A phenylalanine on a target helix lay at the heart of this site, within reach of both the first and second helices of an 86-residue minibinder. The target was a tetratricopeptide repeat protein from Acidobacteriota, or possibly one domain of it.

Target sequence: MLTQFLEQNPNDAFARYGLAMEYSNLGQTETALQQFSRLLELHPDYTNGYFMAAQTLAKAERNEEARAMLQKGLESARRTGNRHAQSEMQAMLDELS

Starting binder: MSEEERLERFLRILIVVSRLVRLYLATGEEEGLEVIERVIRQSAGGDEEMVRSLLEIVRRAVAAAEALNPEFVERRRRARRRRAAA

The predicted pose of the binder on its target:
């Protein structure tokens, strides 16, 4: 259903974020990351996308990639003034170090 | 469309909508409600009573979260401030 919606609405950030989260929760890590990558390519300032992609990567024990994603997310949070997201991502980055 | 087919469509939409509502509650982004409404309308195939019923369920779920989930209320407040400042 979401894939059909995205066929008609390919630039919708919230629906693509929802699809990526669905794949992540099912344990389909690579498919989730492809959707997160597409989301962030289309919406570079979708700050929550970076955070959830990093959590997906960390869950798969891909910590270097998770750290890189968090650093991109911190830049996005700074650009959008999202101090709460900045705080959450910094805490996760510190845990991964 | 038969009553059984109509009920099946309703339930399929409700499953997807429930997942999107959970995502909206976790983020507080008002864009999420607009997307949920579009998904409902696009999926209901012109059945306005089905649309109305699904939107009522969403409204009730959001109202419950407003009453019972202070983290959601705070997330939405922050998101609204960012949107107003943009």
């Amino acid at each position: 259903m979401l894939t059909q919606f995205l066929e008609q609405n390919p630039n919708d950030a919230f629906a693509r974020y929802g699809l990526a989260m669905e794949y992540s929760n099912l344990g389909q890590t690579e498919t989730a990351l492809q959707q997160f990558s597409r989301l962030l390519e289309l919406h570079p300032d979708y700050t929550n996308g970076y955070f959830m992609a990093a959590q997906t990567l960390a869950k798969a024990e891909r910590n270097e990639e998770a750290r890189a994603m968090l650093q991109k997310g911190l830049e996005s949070a700074r650009r959008t003034g999202n101090r709460h997201a900045q705080s959450e991502m910094q805490a996760m980055l510190d845990e991964l170090s | 469309m038969s009553e059984e087919e109509r009920l099946e469509r309703f339930l399929r939409i409700l499953i997807v909508v429930s997942r999107l509502v959970r995502l909206y509650l976790a983020t507080g982004e008002e864009e999420g409600l607009e997307v949920i409404e579009r998904v409902i309308r696009q999926s209901a195939g012109g059945d306005e009573e089905m649309v109305r019923s699904l939107l009522e369920i969403v409204r009730r779920a959001v109202a419950a979260a407003e009453a019972l989930n202070p983290e959601f209320v705070e997330r939405r407040r922050r998101a609204r401030r960012r949107r107003a400042a943009a």

All structures and outcomes here were computed predictions, not laboratory measurements.

That phenylalanine, target F14, met binder L20, L23, E31 and V35. Binder helix 2 also covered target F5, while helix 4 reached target N82 and H84. The starting binder served as the first lead, and every replacement was made in the binder.

## Variant 1: L23A/Q42E

The L23A/Q42E variant looked, in prediction, like a worse binder than the current lead. L23 had rested against target F14 and Y17, and Q42 against target F5. The variant could not be placed reliably. Lost nonpolar surface or added charge may have mattered in this background, but neither replacement could be blamed alone.

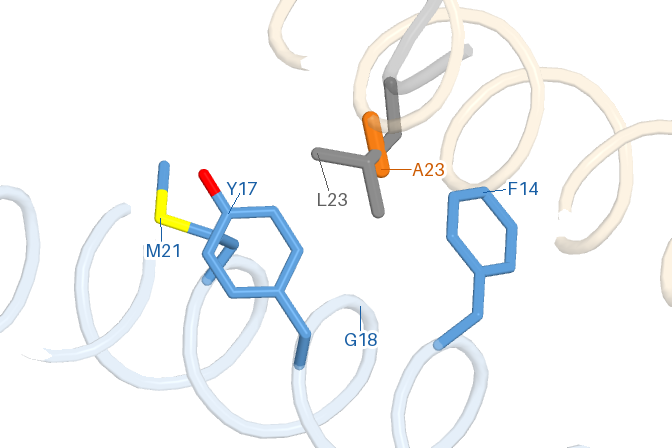
L23A is shown with the old side chain gray, the new one orange, and target F14, Y17, G18 and M21 blue. Throughout, dashed lines are the polar contacts of just the one model drawn; only those that persist from model to model count as bonds in the text.

## Variant 2: Y24V/R82H

The binder was altered by Y24V/R82H, and its predicted grip stayed about the same. V24 sat closer against target F14, and binder E29 gained a hydrogen bond to target Y46, but position 82 gave up target N82. Gains and losses may have cancelled, and the lead stood.

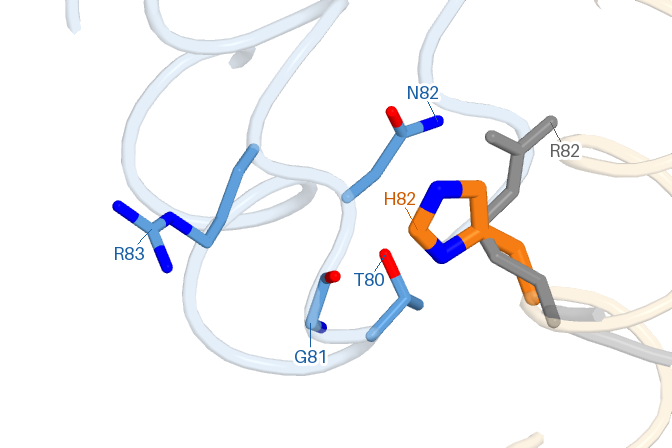
R82H is shown beside target T80, G81, N82 and R83.

## Variant 3: R12P/I13V/L23V

The R12P/I13V/L23V variant was predicted to engage the target about as strongly as the current lead, and was not kept. The smaller valines preserved the contacts with target M1, F14 and Y17. Proline can disrupt a helix, yet P12 simply grazed target M1 as arginine had.

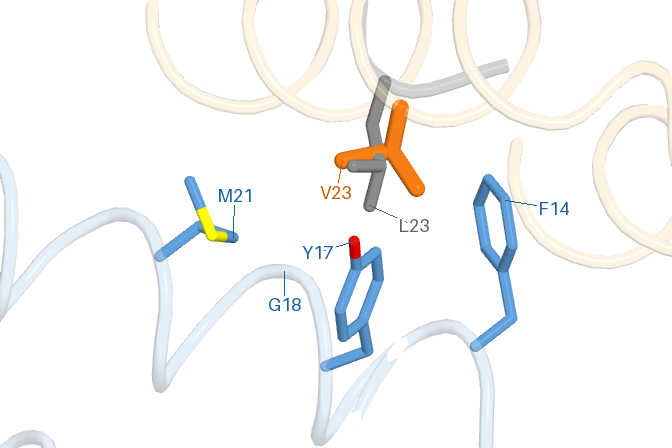
L23V is shown facing target F14, Y17, G18 and M21.

## Variant 4: E3R/V16T/R19L

Carrying E3R/V16T/R19L, the modelled complex appeared far more stable, and this variant became the current lead. On helix 1, L19 traded a salt bridge with target E22 for packing against that residue, and binder L23 gained target G18 and M21. T16 retained valine's contacts with target M1 and L2, while position 3 stayed off the interface. A compact, nonpolar leucine may have let the helix settle closer, although its contribution was not isolated.

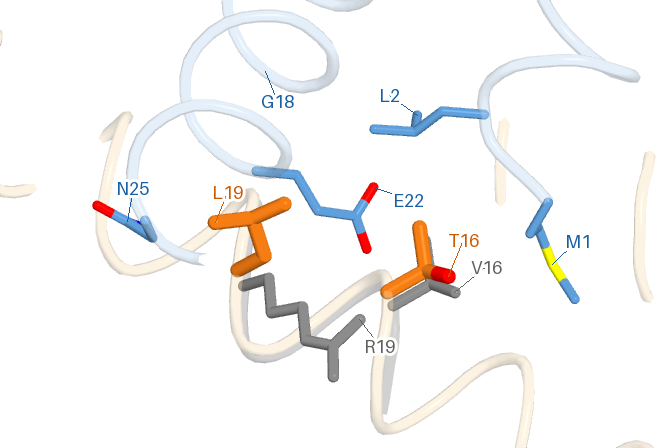
V16T and R19L are shown with target M1, L2, G18, E22 and N25.

## Variant 5: I36M/R38H

With I36M/R38H in place, predicted engagement was worse than for the current lead. H38 still lay against target F5 but lacked arginine's salt bridge to target D12, and M36 lost a faint touch on target F14. Binder Q42 also lost its hydrogen bond to target N9. Histidine, shorter and mostly neutral, probably served this polar patch poorly.

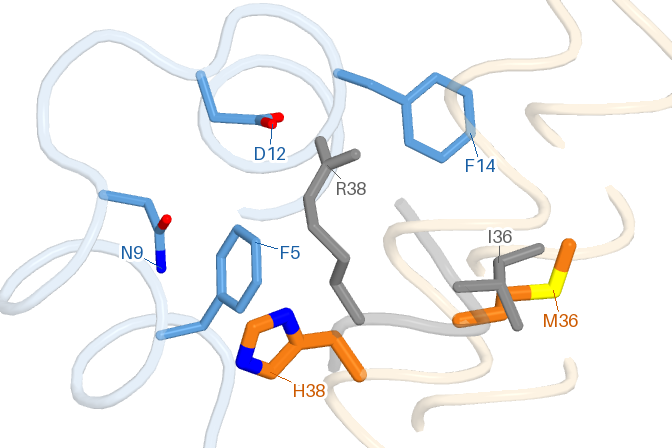
R38H and I36M are shown near target F5, N9, D12 and F14.

## Variant 6: R12F/L19F/L20R

The R12F/L19F/L20R variant was predicted to be a far worse binder than the current lead. No dependable binding arrangement emerged. L20 had nestled against target L2 and F14, where burying a charged arginine would probably be costly, though the new phenylalanines may have contributed.

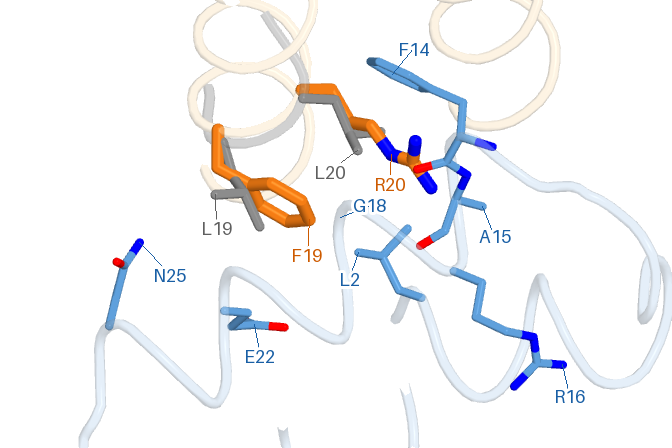
L20R and L19F are laid onto the earlier design's pose, near target L2, F14, G18 and E22.

## Variant 7: S43N/R82K

The replacements S43N/R82K loosened the binder's computed grip, so the lead remained. N43 still met target M1, while K82 exchanged packing on target N82 for a hydrogen bond to the backbone of target T80. Losses on helix 2, between binder V35 and target D12 and between binder Q42 and target N9, may have outweighed the gains.

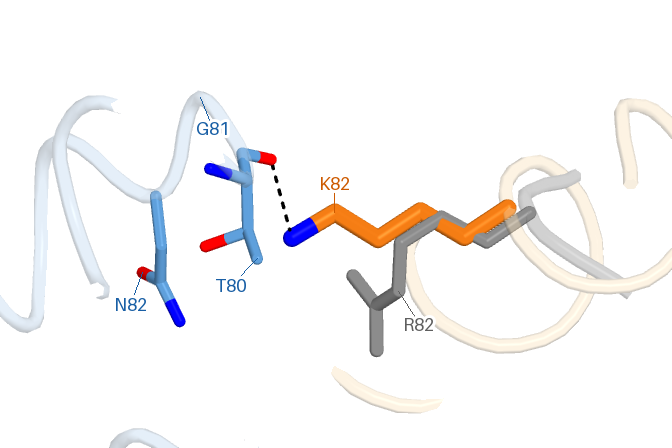
R82K is shown by target T80, G81 and N82, with the old binder laid onto the new pose.

## Variant 8: L23A/L25W

The L23A/L25W variant was expected to bind about as strongly as the current lead, and was set aside. A23 kept target F14 and met Y17 in place of G18 and M21, while W25 made no lasting contact. Binder L19 and T27 picked up target G18 and Y17 respectively, perhaps compensating for the smaller side chain.

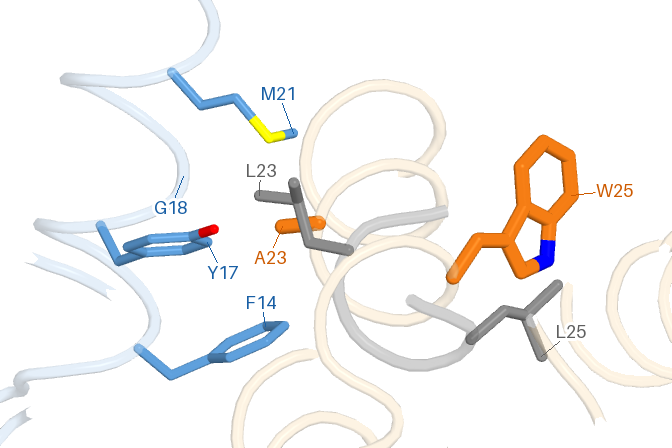
L23A and L25W are shown with target F14, Y17, G18 and M21.

## Variant 9: L20V/R78L

Carrying L20V/R78L, the computed complex appeared far less stable than that of the current lead. The binder's placement became uncertain. Valine may have been too short to reach target L2 and F14, and leucine could not reproduce the hydrogen bond from R78 to target H84. Either loss could have been responsible.

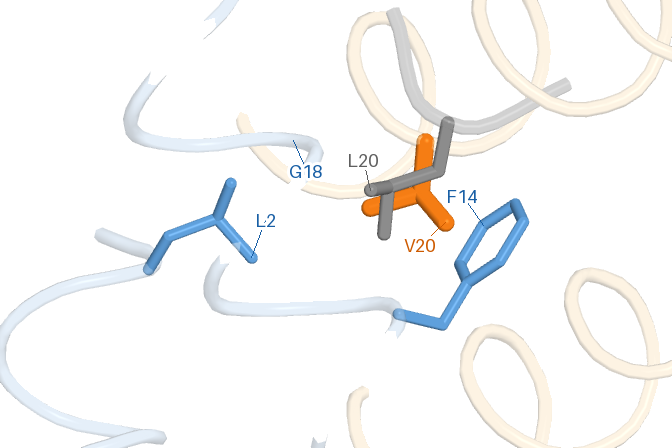
L20V is shown against target L2, F14 and G18.

## Variant 10: L23A/A26H

With L23A/A26H in place, the target was predicted to be better engaged, and the variant became the current lead. A23 again lay on target F14 and Y17, while H26 reached target M21 from a previously idle position. Because L23A had brought no gain alongside L25W, histidine was the likelier source, perhaps by covering the methionine that L23 had vacated.

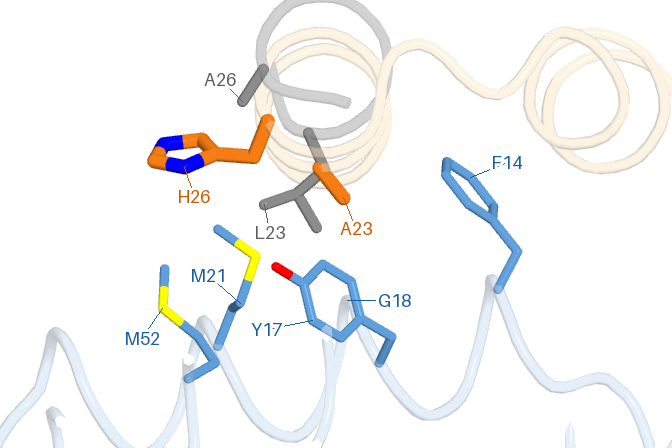
L23A and A26H are shown with target F14, Y17, G18, M21 and M52.

## Variant 11: R22I/V35H/Q42I

The R22I/V35H/Q42I variant looked, when modelled, like a far worse binder than the current lead. It found no convincing position on the target. V35 had fitted among target F5, D12 and F14, where a histidine ring may have been too bulky. The isoleucines, near target M21 and F5, could also have played a part.

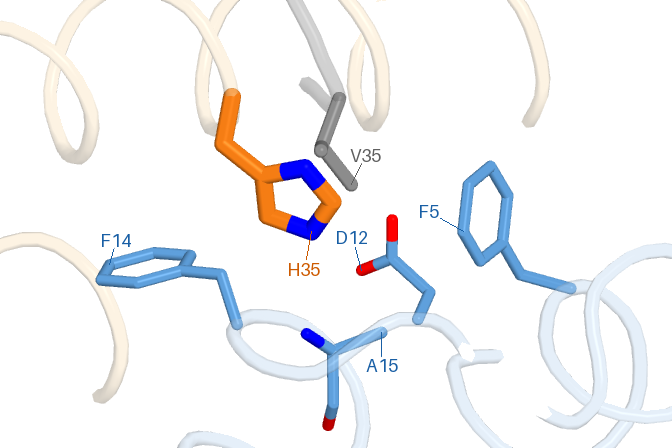
V35H is shown among target F5, D12, F14 and A15.

## Variant 12: L20Y/E29S/R82Q

The binder was altered by L20Y/E29S/R82Q, which greatly loosened its predicted grip and left the lead unchanged. With no trustworthy complex, only the old contacts offered clues. Tyrosine probably crowded the space by target L2 and F14, while the other replacements put at risk a hydrogen bond to target Y46 and packing on target N82.

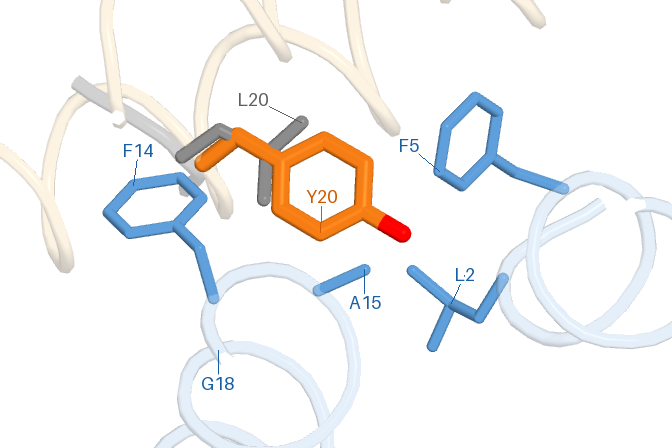
L20Y is shown beside target L2, F5, F14, A15 and G18.

## Variant 13: A23V/H26Y

The A23V/H26Y variant engaged the target about as strongly as the current lead in prediction, and was not adopted. V23 added target M21, while Y26 left it for target Y17 and M52. The two positions seemed able to share this surface in different ways.

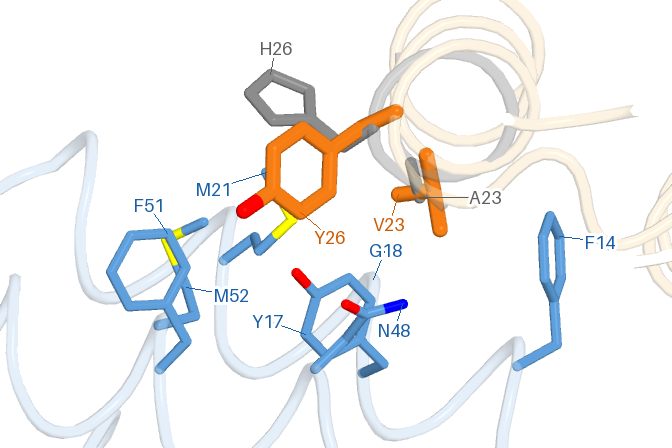
A23V and H26Y are shown with target residues including F14, Y17, M21 and M52.

## Variant 14: I13V/V35T

Carrying I13V/V35T, the predicted complex appeared more stable, making this the current lead. V13 stayed on target M1. T35 kept valine's contacts with target F5, D12 and F14, added A15, and formed a hydrogen bond to D12. Threonine offers a hydroxyl within nearly the shape of valine, a plausible though unisolated cause of the gain.

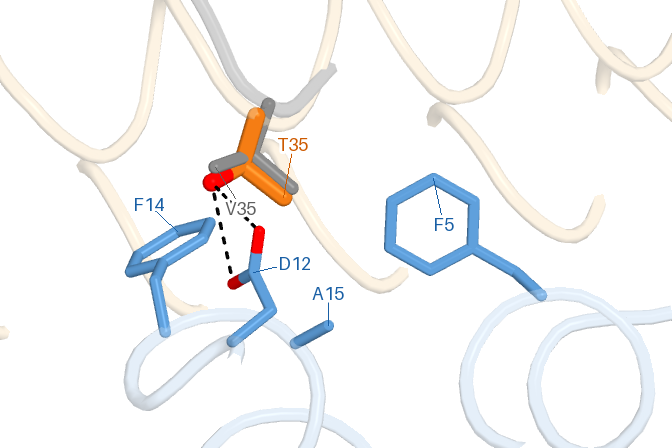
V35T is shown among target F5, D12, F14 and A15.

## Variant 15: E29M/R38K

With E29M/R38K in place, modelled engagement roughly matched that of the current lead, which was retained. M29 leaned on target Y46, which glutamate had only brushed in this lead. K38 kept target F5 but lost the salt bridge to target D12, suggesting that the bridge was dispensable or its loss offset.

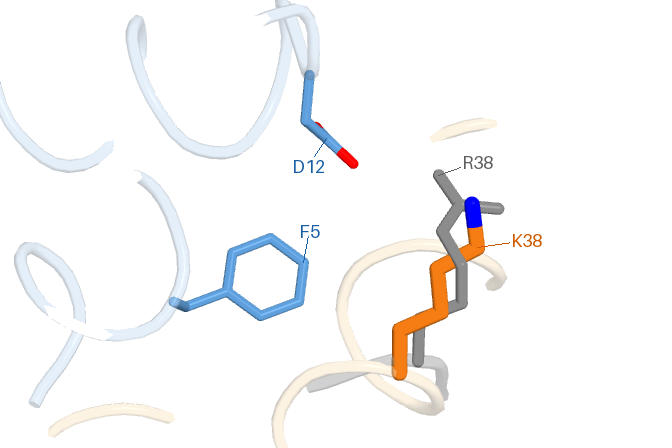
R38K is shown next to target F5 and D12.

## Variant 16: L25W/E30P/Q42E

The L25W/E30P/Q42E variant was predicted to be a better binder and became the current lead. E42 kept target F5 and the hydrogen bond to N9 but lost that to Q8, while binder E29 settled against target Y46. Neither W25 nor P30 held a target contact. The contacts did not clearly explain the gain, though proline may have steadied the start of helix 2.

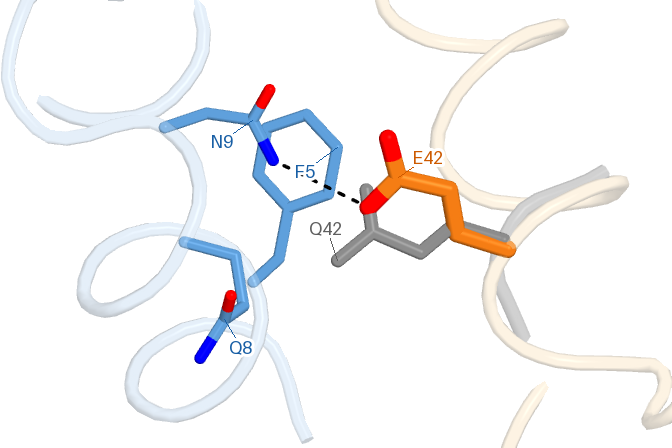
Q42E is shown with target F5, Q8 and N9.

## Variant 17: E34R/V73A/R80E

The replacements E34R/V73A/R80E greatly loosened the binder's expected grip and were discarded. None of these positions contacted the target consistently, before or after. Nevertheless, binder L19 lost target G18 and binder E29 lost target Y46, suggesting an indirect effect through the binder's own fold or charge.

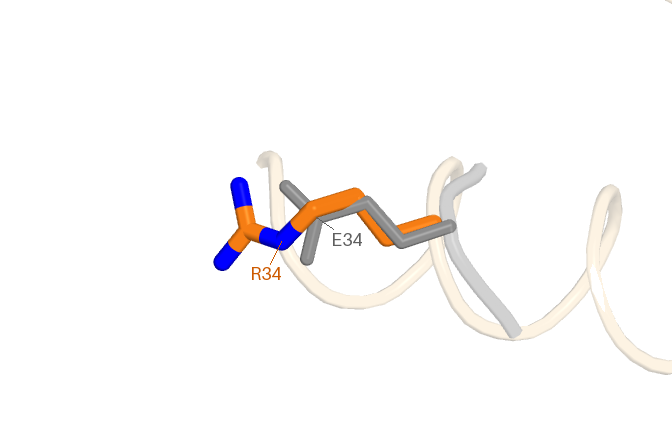
E34R is shown with no target residue close enough to be drawn.

## The resulting design

Variant 16 was the best overall, with a confidently modelled interface and far better predicted binding than the start. It carried E3R/I13V/V16T/R19L/L23A/L25W/A26H/E30P/V35T/Q42E.

Final binder: MSREERLERFLRVLITVSLLVRAYWHTGEPEGLETIERVIRESAGGDEEMVRSLLEIVRRAVAAAEALNPEFVERRRRARRRRAAA

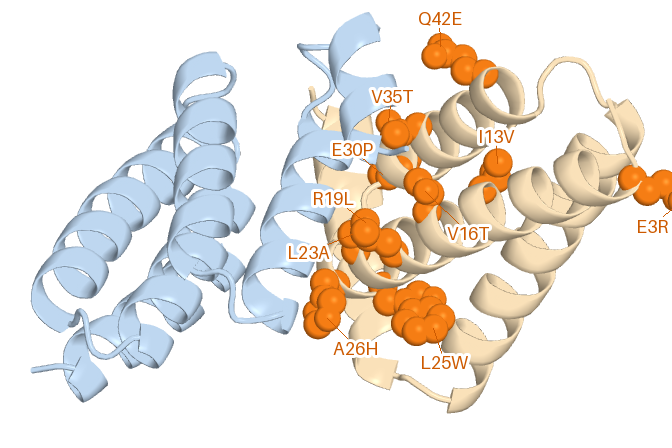
The final complex is shown with the target pale blue, the binder pale orange, and side chains that differ from the start as orange spheres.

The predictions favored a largely nonpolar helix 1 face, with binder L20 on target L2 and F14, and binder L19 across target G18 and E22. Alanine or valine served at binder position 23 beside a ring at 26, the pair covering target Y17 and M21. On helix 2, they favored a compact threonine at 35 bonded to target D12, with long polar side chains at 38 and 42 over target F5. Binder E29, R78 and R82 held the edges at target Y46, H84 and N82 respectively.

The changes to avoid, each tested only alongside others, were a charged, shorter or aromatic residue at binder position 20, histidine at 35 or 38, and leucine at 78. The predictions also disfavored S43N/R82K, as well as E34R/V73A/R80E, even though those last three positions made no steady contact with the target.